# A nanobody at the surface of a *Helicobacter pylori* protein

A glutamate projects from a strand of the DUF3519 domain-containing protein of *Helicobacter pylori*, placing a negative charge in a site that also holds isoleucines and tyrosines. This protein is our target, and the binder is a 122-residue nanobody. All structures and binding effects described here are inferred by computation, not observed in experiments.

Target sequence: HNYSEFKNDGLGAINKLLETKKGFVAGAFHKQGLGDIDLVWGKGGKDGYGLAHILERRMQNNKDLKQSEKEKYALSIVKSIPNIIHNGAFKRDSKNRAYIEYQGIKVGLKDNWMGDNLKNKWVITAYEDIRE

Starting binder: QVQLVESGGGSAQPGGSLRLSCAVSGSIRNIRYRGWFRQAPGKQRELVARINRIIDFENYADSVKGRFTISRDNGWNTVYLQSNSLKPEDSAVYYCNVTIFDDPTGRYEHYWGQGTQVTVSS

Modelled complex:
Amino acid sequence: HNYSEFKNDGLGAINKLLETKKGFVAGAFHKQGLGDIDLVWGKGGKDGYGLAHILERRMQNNKDLKQSEKEKYALSIVKSIPNIIHNGAFKRDSKNRAYIEYQGIKVGLKDNWMGDNLKNKWVITAYEDIRE
Amino acid sequence: QVQLVESGGGSAQPGGSLRLSCAVSGSIRNIRYRGWFRQAPGKQRELVARINRIIDFENYADSVKGRFTISRDNGWNTVYLQSNSLKPEDSAVYYCNVTIFDDPTGRYEHYWGQGTQVTVSS
């Protein structure tokens, strides 16, 4: 299900998908030079993607935190995605994987879905690059 | 160029409160963390609390959780530490910190204030 009412409303798209825990928003973000970027709820687990994957993996990042703090951290990453996309620079790594990076925080992108090429790129993951 | 101006230190009774402030000025790019550290006599400097500016996420030392609250204004010009339920073991020099992320090198750089004394009577 496409919650199209949240096109170009990244925070609105995030909040809707957090509420429903399913579906997607086509064109939730727009970045000059890349075009529209979709946001999906996705799934967790092995080969996970989307908001579900981000939440699951970010709760695993901070083993020293209590559960409520882990959840807050994961939500902080998810809610930062609009800022990262807006202010960050598009890049590709050595394996040609696309991402947008803002000050060490990365939003991973893909341009296909199960082998089918898509018009828009979509958010597969987000995380901070910890190199302290 | 980076200027950190601390205020709000002083003396308190056990169970009392102090509010520390740290204003930052100058040309600062790539601020990753704003925070507070402290150092008691004979001890190493330790993290008290910090905020990740990019994701607006707060970390606290276990010894201050539930008693101290870090906060900031909307423009990130000033960061505050509300220190409640103070104990004698909270006595230390408190240092304001700015940590920047240098994107080309992937390294962090730290900027420190001069420190403000907090003394909780025993």

Numbering runs sequentially along each chain, without an antibody scheme. The binder's three recognition loops are CDR1, CDR2 and CDR3. Each step modifies the best design so far and is compared with it.

## CDR2 and the target loop around Gln103

Carrying Ile54Phe and Phe57Leu, the binder forms a predicted interaction far weaker than that of the starting design. In the original CDR2, Ile54 rests against the target's Tyr102, Gln103 and Ile105, while Phe57 lies along a target helix at Lys72, Tyr73 and Ser76. The variant cannot be placed reliably. Both replacements are hydrophobic, which suggests that shape matters too, but neither can be blamed individually.

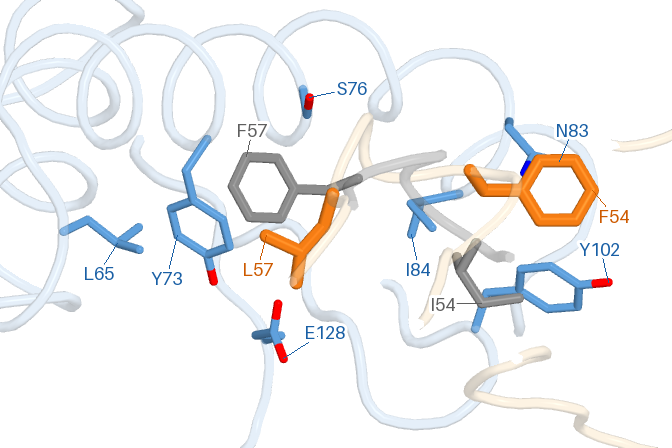
Ile54Phe and Phe57Leu laid onto the earlier pose, with old side chains gray, new ones orange and target residues, including Tyr73, Ser76 and Tyr102, blue. Each close-up shows one of several predicted models, with close polar atoms joined by dashes; some don't hold up in repeat predictions, and the text doesn't count them.

The Phe101Tyr variant is predicted to bind worse and is dropped. Phe101, in CDR3, covers the target's Gln103 and Gly104. Tyrosine adds only a hydroxyl, which may be costly to bury there, although the new geometry is too uncertain to tell.

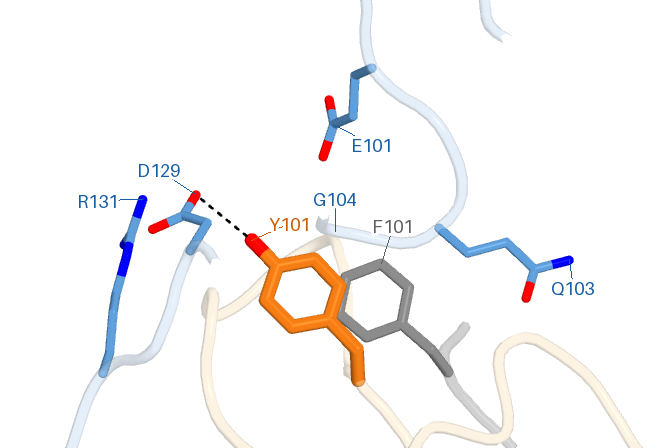
Phe101Tyr, with target Glu101, Gln103 and Gly104.

The model suggests that Phe57Trp with Glu58Asp leaves affinity far lower than before. The binder's Phe57 sits against the target helix, whereas its neighbor Glu58 only grazes target Lys72. A bulkier ring may fit that surface poorly, but no dependable pose emerges, and the shorter acid could contribute.

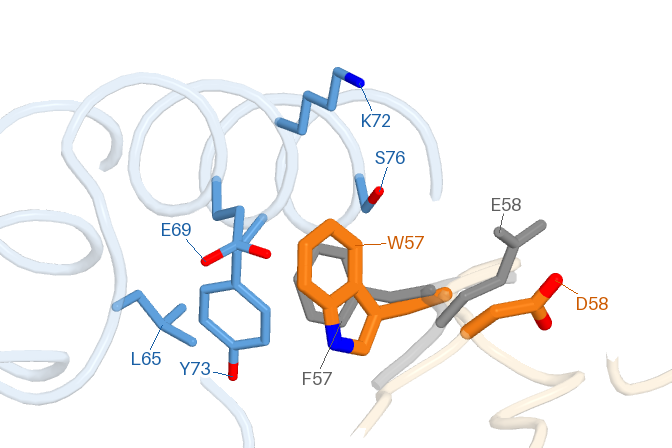
Phe57Trp and Glu58Asp, with target Lys72, Tyr73 and Ser76.

Arg53Ala with Ile54Tyr is predicted to reduce affinity sharply. In CDR2, Arg53 merely brushes target Tyr102 and Gln103, against which Ile54 fits closely. The variant has no clear placement. An aromatic ring at binder position 54 is again a suspect, though again it comes with a second substitution.

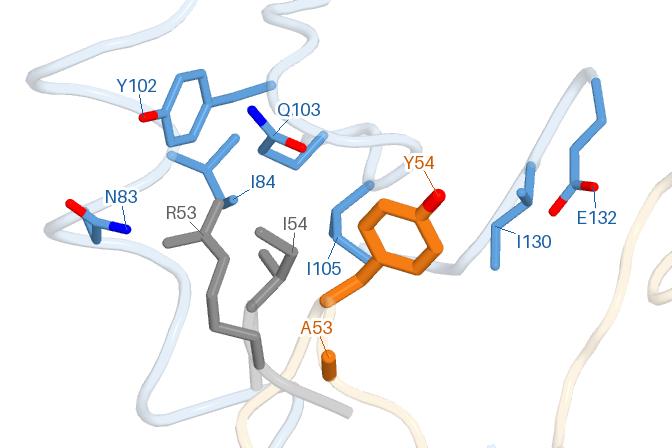
Arg53Ala and Ile54Tyr, with target Tyr102, Gln103 and Ile105.

## Two arginines and an isoleucine on the binder

With Arg32Tyr, the modelled complex seems much more loosely bound. Arg32, in CDR1, donates a hydrogen bond to the backbone of target Gln103 and forms a salt bridge, a pairing of opposite charges, with target Glu128. The tyrosine's contacts are unresolved, but leaving that glutamate without a positive partner is a plausible cost.

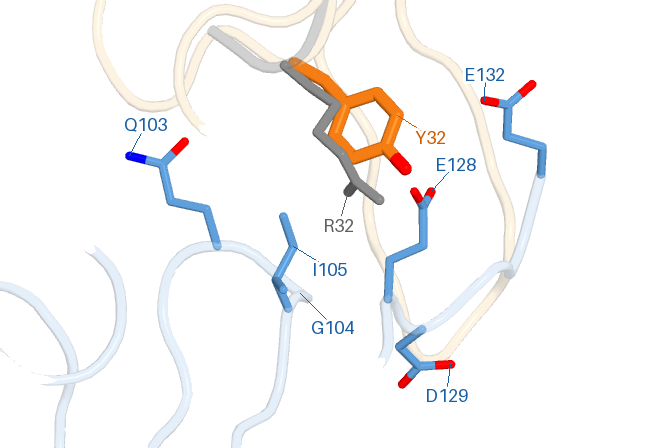
Arg32Tyr laid onto the earlier pose, with target Gln103, Ile105 and Glu128.

The binder bearing Arg107Ser is expected to engage the target less tightly than the best design so far. Arg107, in CDR3, has no lasting target contact to lose, and the variant's position is uncertain. The contacts do not explain this result.

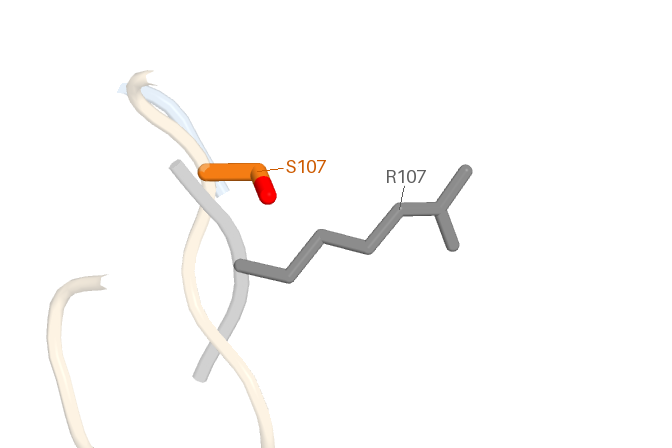
Arg107Ser, with no target residue near enough to draw.

Carrying Ile54Ser, the binder forms a far weaker predicted interaction. Serine is small and polar, so it probably cannot replace the isoleucine's packing against target Tyr102, Gln103 and Ile105. No reliable pose confirms this, but the lone substitution does isolate the importance of binder position 54.

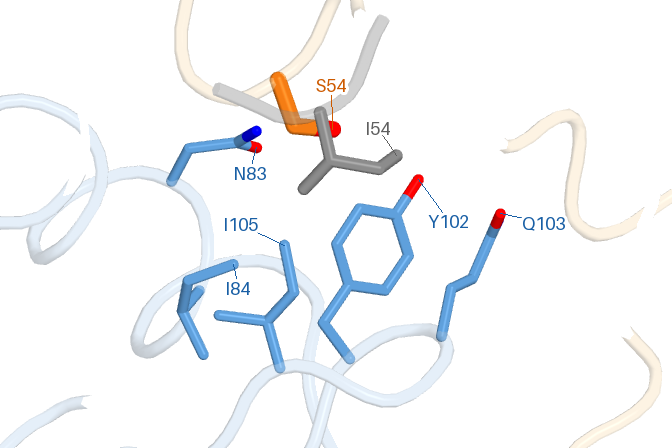
Ile54Ser laid onto the earlier pose, with target Tyr102, Gln103 and Ile105.

## CDR3 and the target's C-terminal tail

The Tyr108Asp variant is computed to bind far worse, so the starting design stays. Tyr108, in CDR3, leans on the target's terminal Glu132. Aspartate removes the ring and could be repelled by that acidic end, though the variant cannot be positioned with confidence.

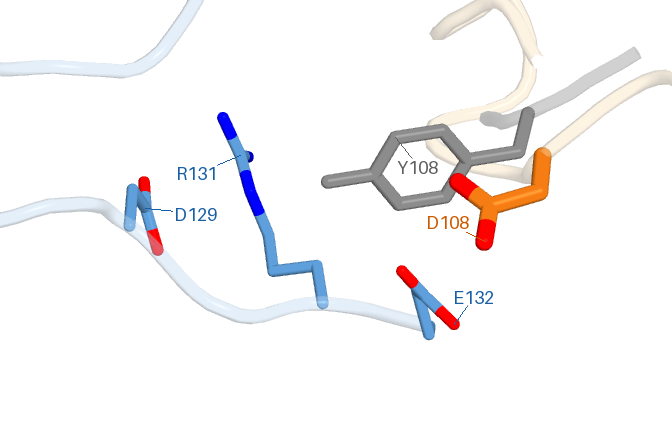
Tyr108Asp laid onto the earlier pose, with target Asp129, Arg131 and Glu132.

The model suggests that Tyr108Leu leaves affinity higher than before. Where tyrosine met target Glu132, leucine meets target Ile130, a natural match between aliphatic side chains. The binder's Arg32 also gains contact with Ile130, and its Gly106 forms a backbone-to-backbone hydrogen bond with target Arg131. Leucine seems to help the loop settle along the tail, and it is carried forward.

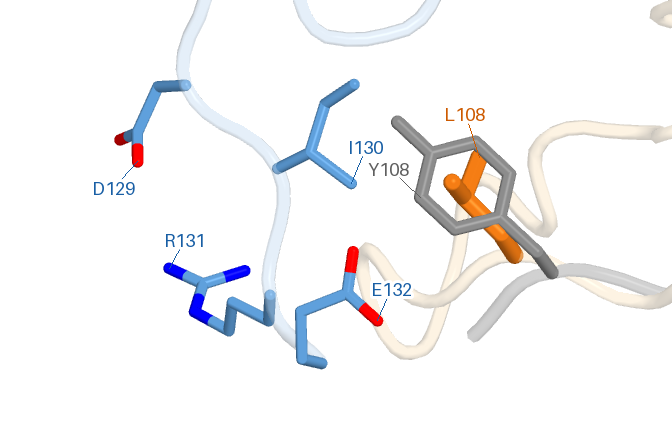
Tyr108Leu, with target Ile130, Arg131 and Glu132.

## CDR1 between target Gln103 and Ile130

Asn30Gly with Arg32Tyr, compared with the best design so far, is predicted to reduce affinity greatly. The binder's Asn30 rests on target Gln103, which glycine hardly reaches. Tyr32 keeps the arginine's packing against target Ile105 and Ile130, but loses the bond to the Gln103 backbone and offers Glu128 a hydrogen bond in place of a salt bridge. New packing by binder Ile55 and Lys65 apparently cannot offset these losses.

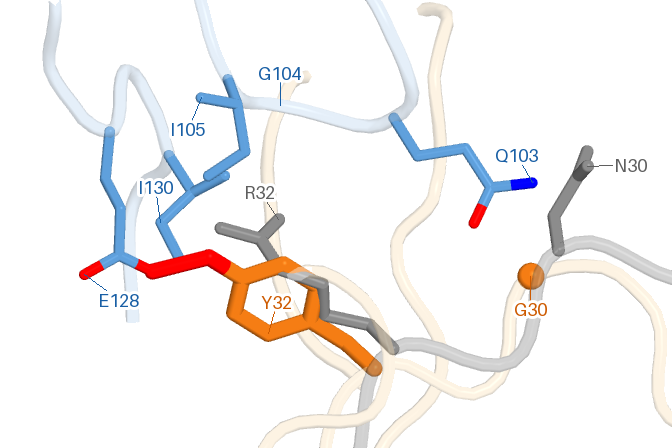
Asn30Gly and Arg32Tyr, with target Gln103, Ile105, Glu128 and Ile130.

With Asn30Gln and Tyr33Trp, the computed complex seems far more loosely bound. Both substitutions enlarge CDR1 side chains: Asn30 already touches target Gln103, and Tyr33 skims target Glu128 and Ile130. Crowding is possible, but without a trustworthy pose the cause remains open.

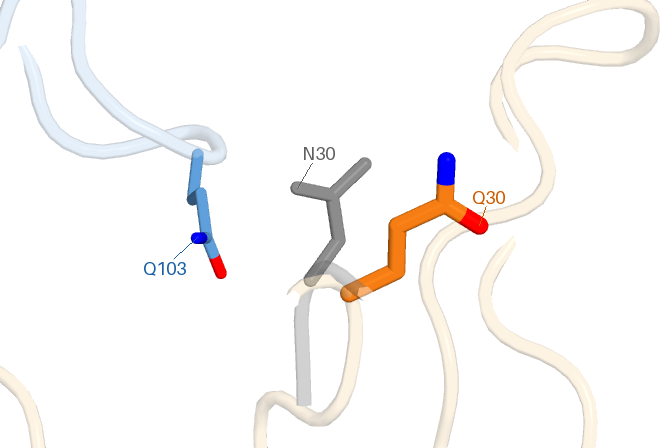
Asn30Gln laid onto the earlier pose, with target Gln103.

The binder bearing Arg32Lys and Leu108Asp is predicted to engage the target much less tightly. Lysine retains the charge but lacks arginine's broad, branched tip, which may help it reach both target Gln103 and Glu128. Aspartate removes a hydrophobic partner of target Ile130 and has already fared badly at this position. The new contacts are unknown, and lysine's share of the loss cannot be separated out.

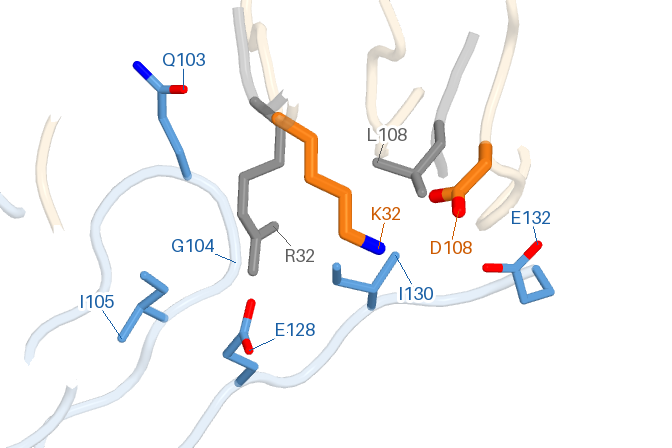
Arg32Lys and Leu108Asp laid onto the earlier pose, with target Gln103, Glu128 and Ile130.

## Target Glu128 and its surroundings

Carrying Asn52Lys, the binder forms a modelled interaction far weaker than that of the best design so far. At this CDR2 position, a hydrogen bond to target Glu128 becomes a salt bridge, which sounds favorable. However, binder Asn30 and Phe101 lose their packing against target Gln103, and framework Lys65 loses its salt bridge to target Glu69.

Meanwhile, binder Arg32, Ile55 and Phe57 gain contacts with the target's Asp129 backbone, Ile105 and Leu65, respectively. One reading is that Lys52 and Arg32 compete for the same glutamate and shift the whole binder.

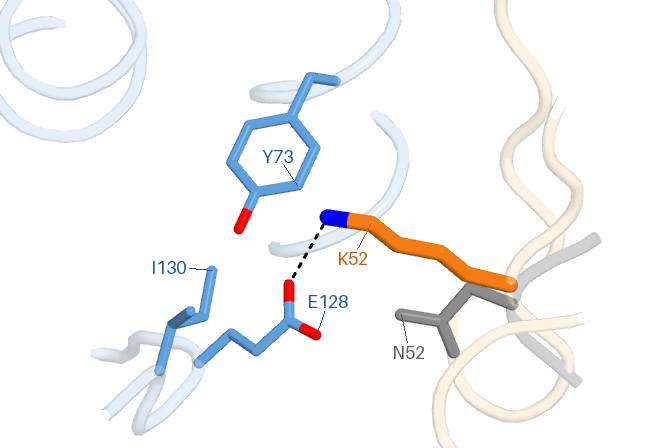
Asn52Lys, with target Tyr73, Glu128 and Ile130.

The variant with Phe101Pro and Gly106Gln is predicted to bind worse and is set aside. In CDR3, proline makes no stable contact where phenylalanine covered target Gln103 and Gly104. Glutamine lies against target Arg131 but lacks glycine's backbone hydrogen bond to it.

The changes spread to CDR1. Asn30 loses its packing against target Gln103, and Arg32 trades its Glu128 salt bridge and Ile130 contact for a bond to the target's Asp129 backbone. Binder Tyr33 now touches and hydrogen-bonds to Glu128, apparently without making up the difference. Either substitution could be responsible.

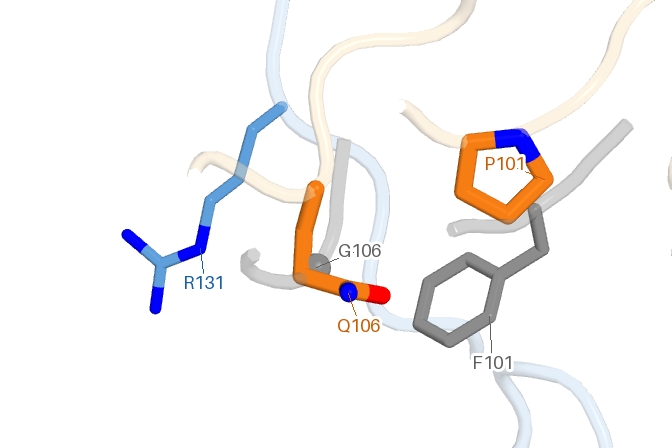
Phe101Pro and Gly106Gln, with the old binder laid onto the new pose beside target Arg131.

The model suggests that Arg32Tyr with Asn52Lys leaves affinity far higher than before. Binder Lys52 replaces asparagine's hydrogen bond to target Glu128 with a salt bridge. Tyr32 gives up arginine's salt bridge and its bond to the target's Gln103 backbone, but hydrogen-bonds to Glu128 and still lies against target Ile105 and Ile130. Both substitutions are kept.

Each is strongly unfavorable in the predictions when the other is absent, so the benefit appears to belong to the pair. Tyr32 without Lys52 leaves the glutamate with no positive partner, while Lys52 with Arg32 gives it two. Together they plausibly divide the work, with lysine supplying the charge and tyrosine covering the isoleucines.

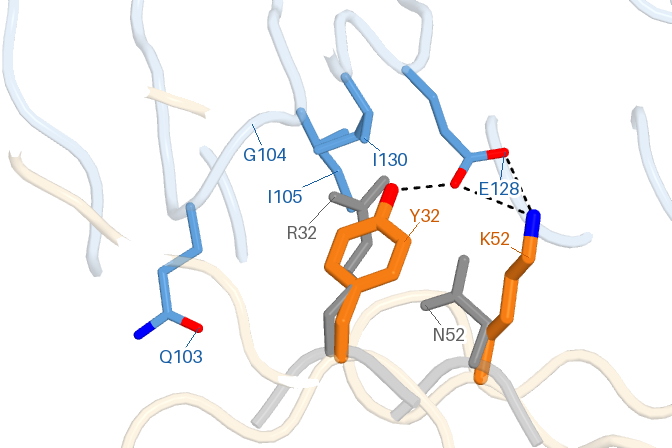
Arg32Tyr and Asn52Lys, with target Ile105, Glu128 and Ile130.

## The whole interface

The best design overall carries Arg32Tyr, Asn52Lys and Tyr108Leu. It is predicted to bind far better than the starting design, through a confidently modelled interface.

Final binder: QVQLVESGGGSAQPGGSLRLSCAVSGSIRNIYYRGWFRQAPGKQRELVARIKRIIDFENYADSVKGRFTISRDNGWNTVYLQSNSLKPEDSAVYYCNVTIFDDPTGRLEHYWGQGTQVTVSS

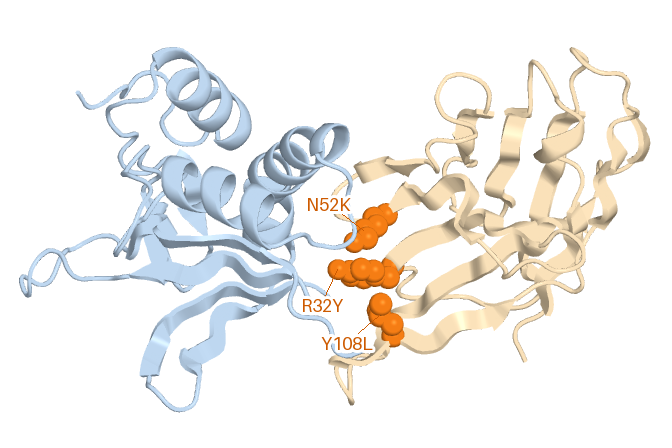
The final complex, with the target pale blue, the binder pale orange and the side chains introduced by Arg32Tyr, Asn52Lys and Tyr108Leu as orange spheres.

For target Glu128, the predictions favor one positive partner and a neutral hydrogen-bond donor, best supplied here by binder Lys52 and Tyr32. At binder position 108 they favor an aliphatic side chain against target Ile130, with the backbones of Gly106 and Leu108 bonding to target Arg131.

They also favor keeping the binder's hydrophobic contacts: Ile54 against target Tyr102 and Ile105, Ile55 and Phe57 along the helix, and Phe101 over Gln103, Gly104 and Ile130. Binder Asn30 and Arg53 add hydrogen bonds to target Gln103.

On the binder, the predictions argue against serine at 54, tyrosine at 101, serine at 107 and aspartate at 108. Aromatic rings at 54 and resized side chains at 57 also look unfavorable, though that evidence comes only from paired substitutions. Positions 32 and 52 are best chosen together, since the variants with a positive charge at both, or at neither, are predicted to bind far worse.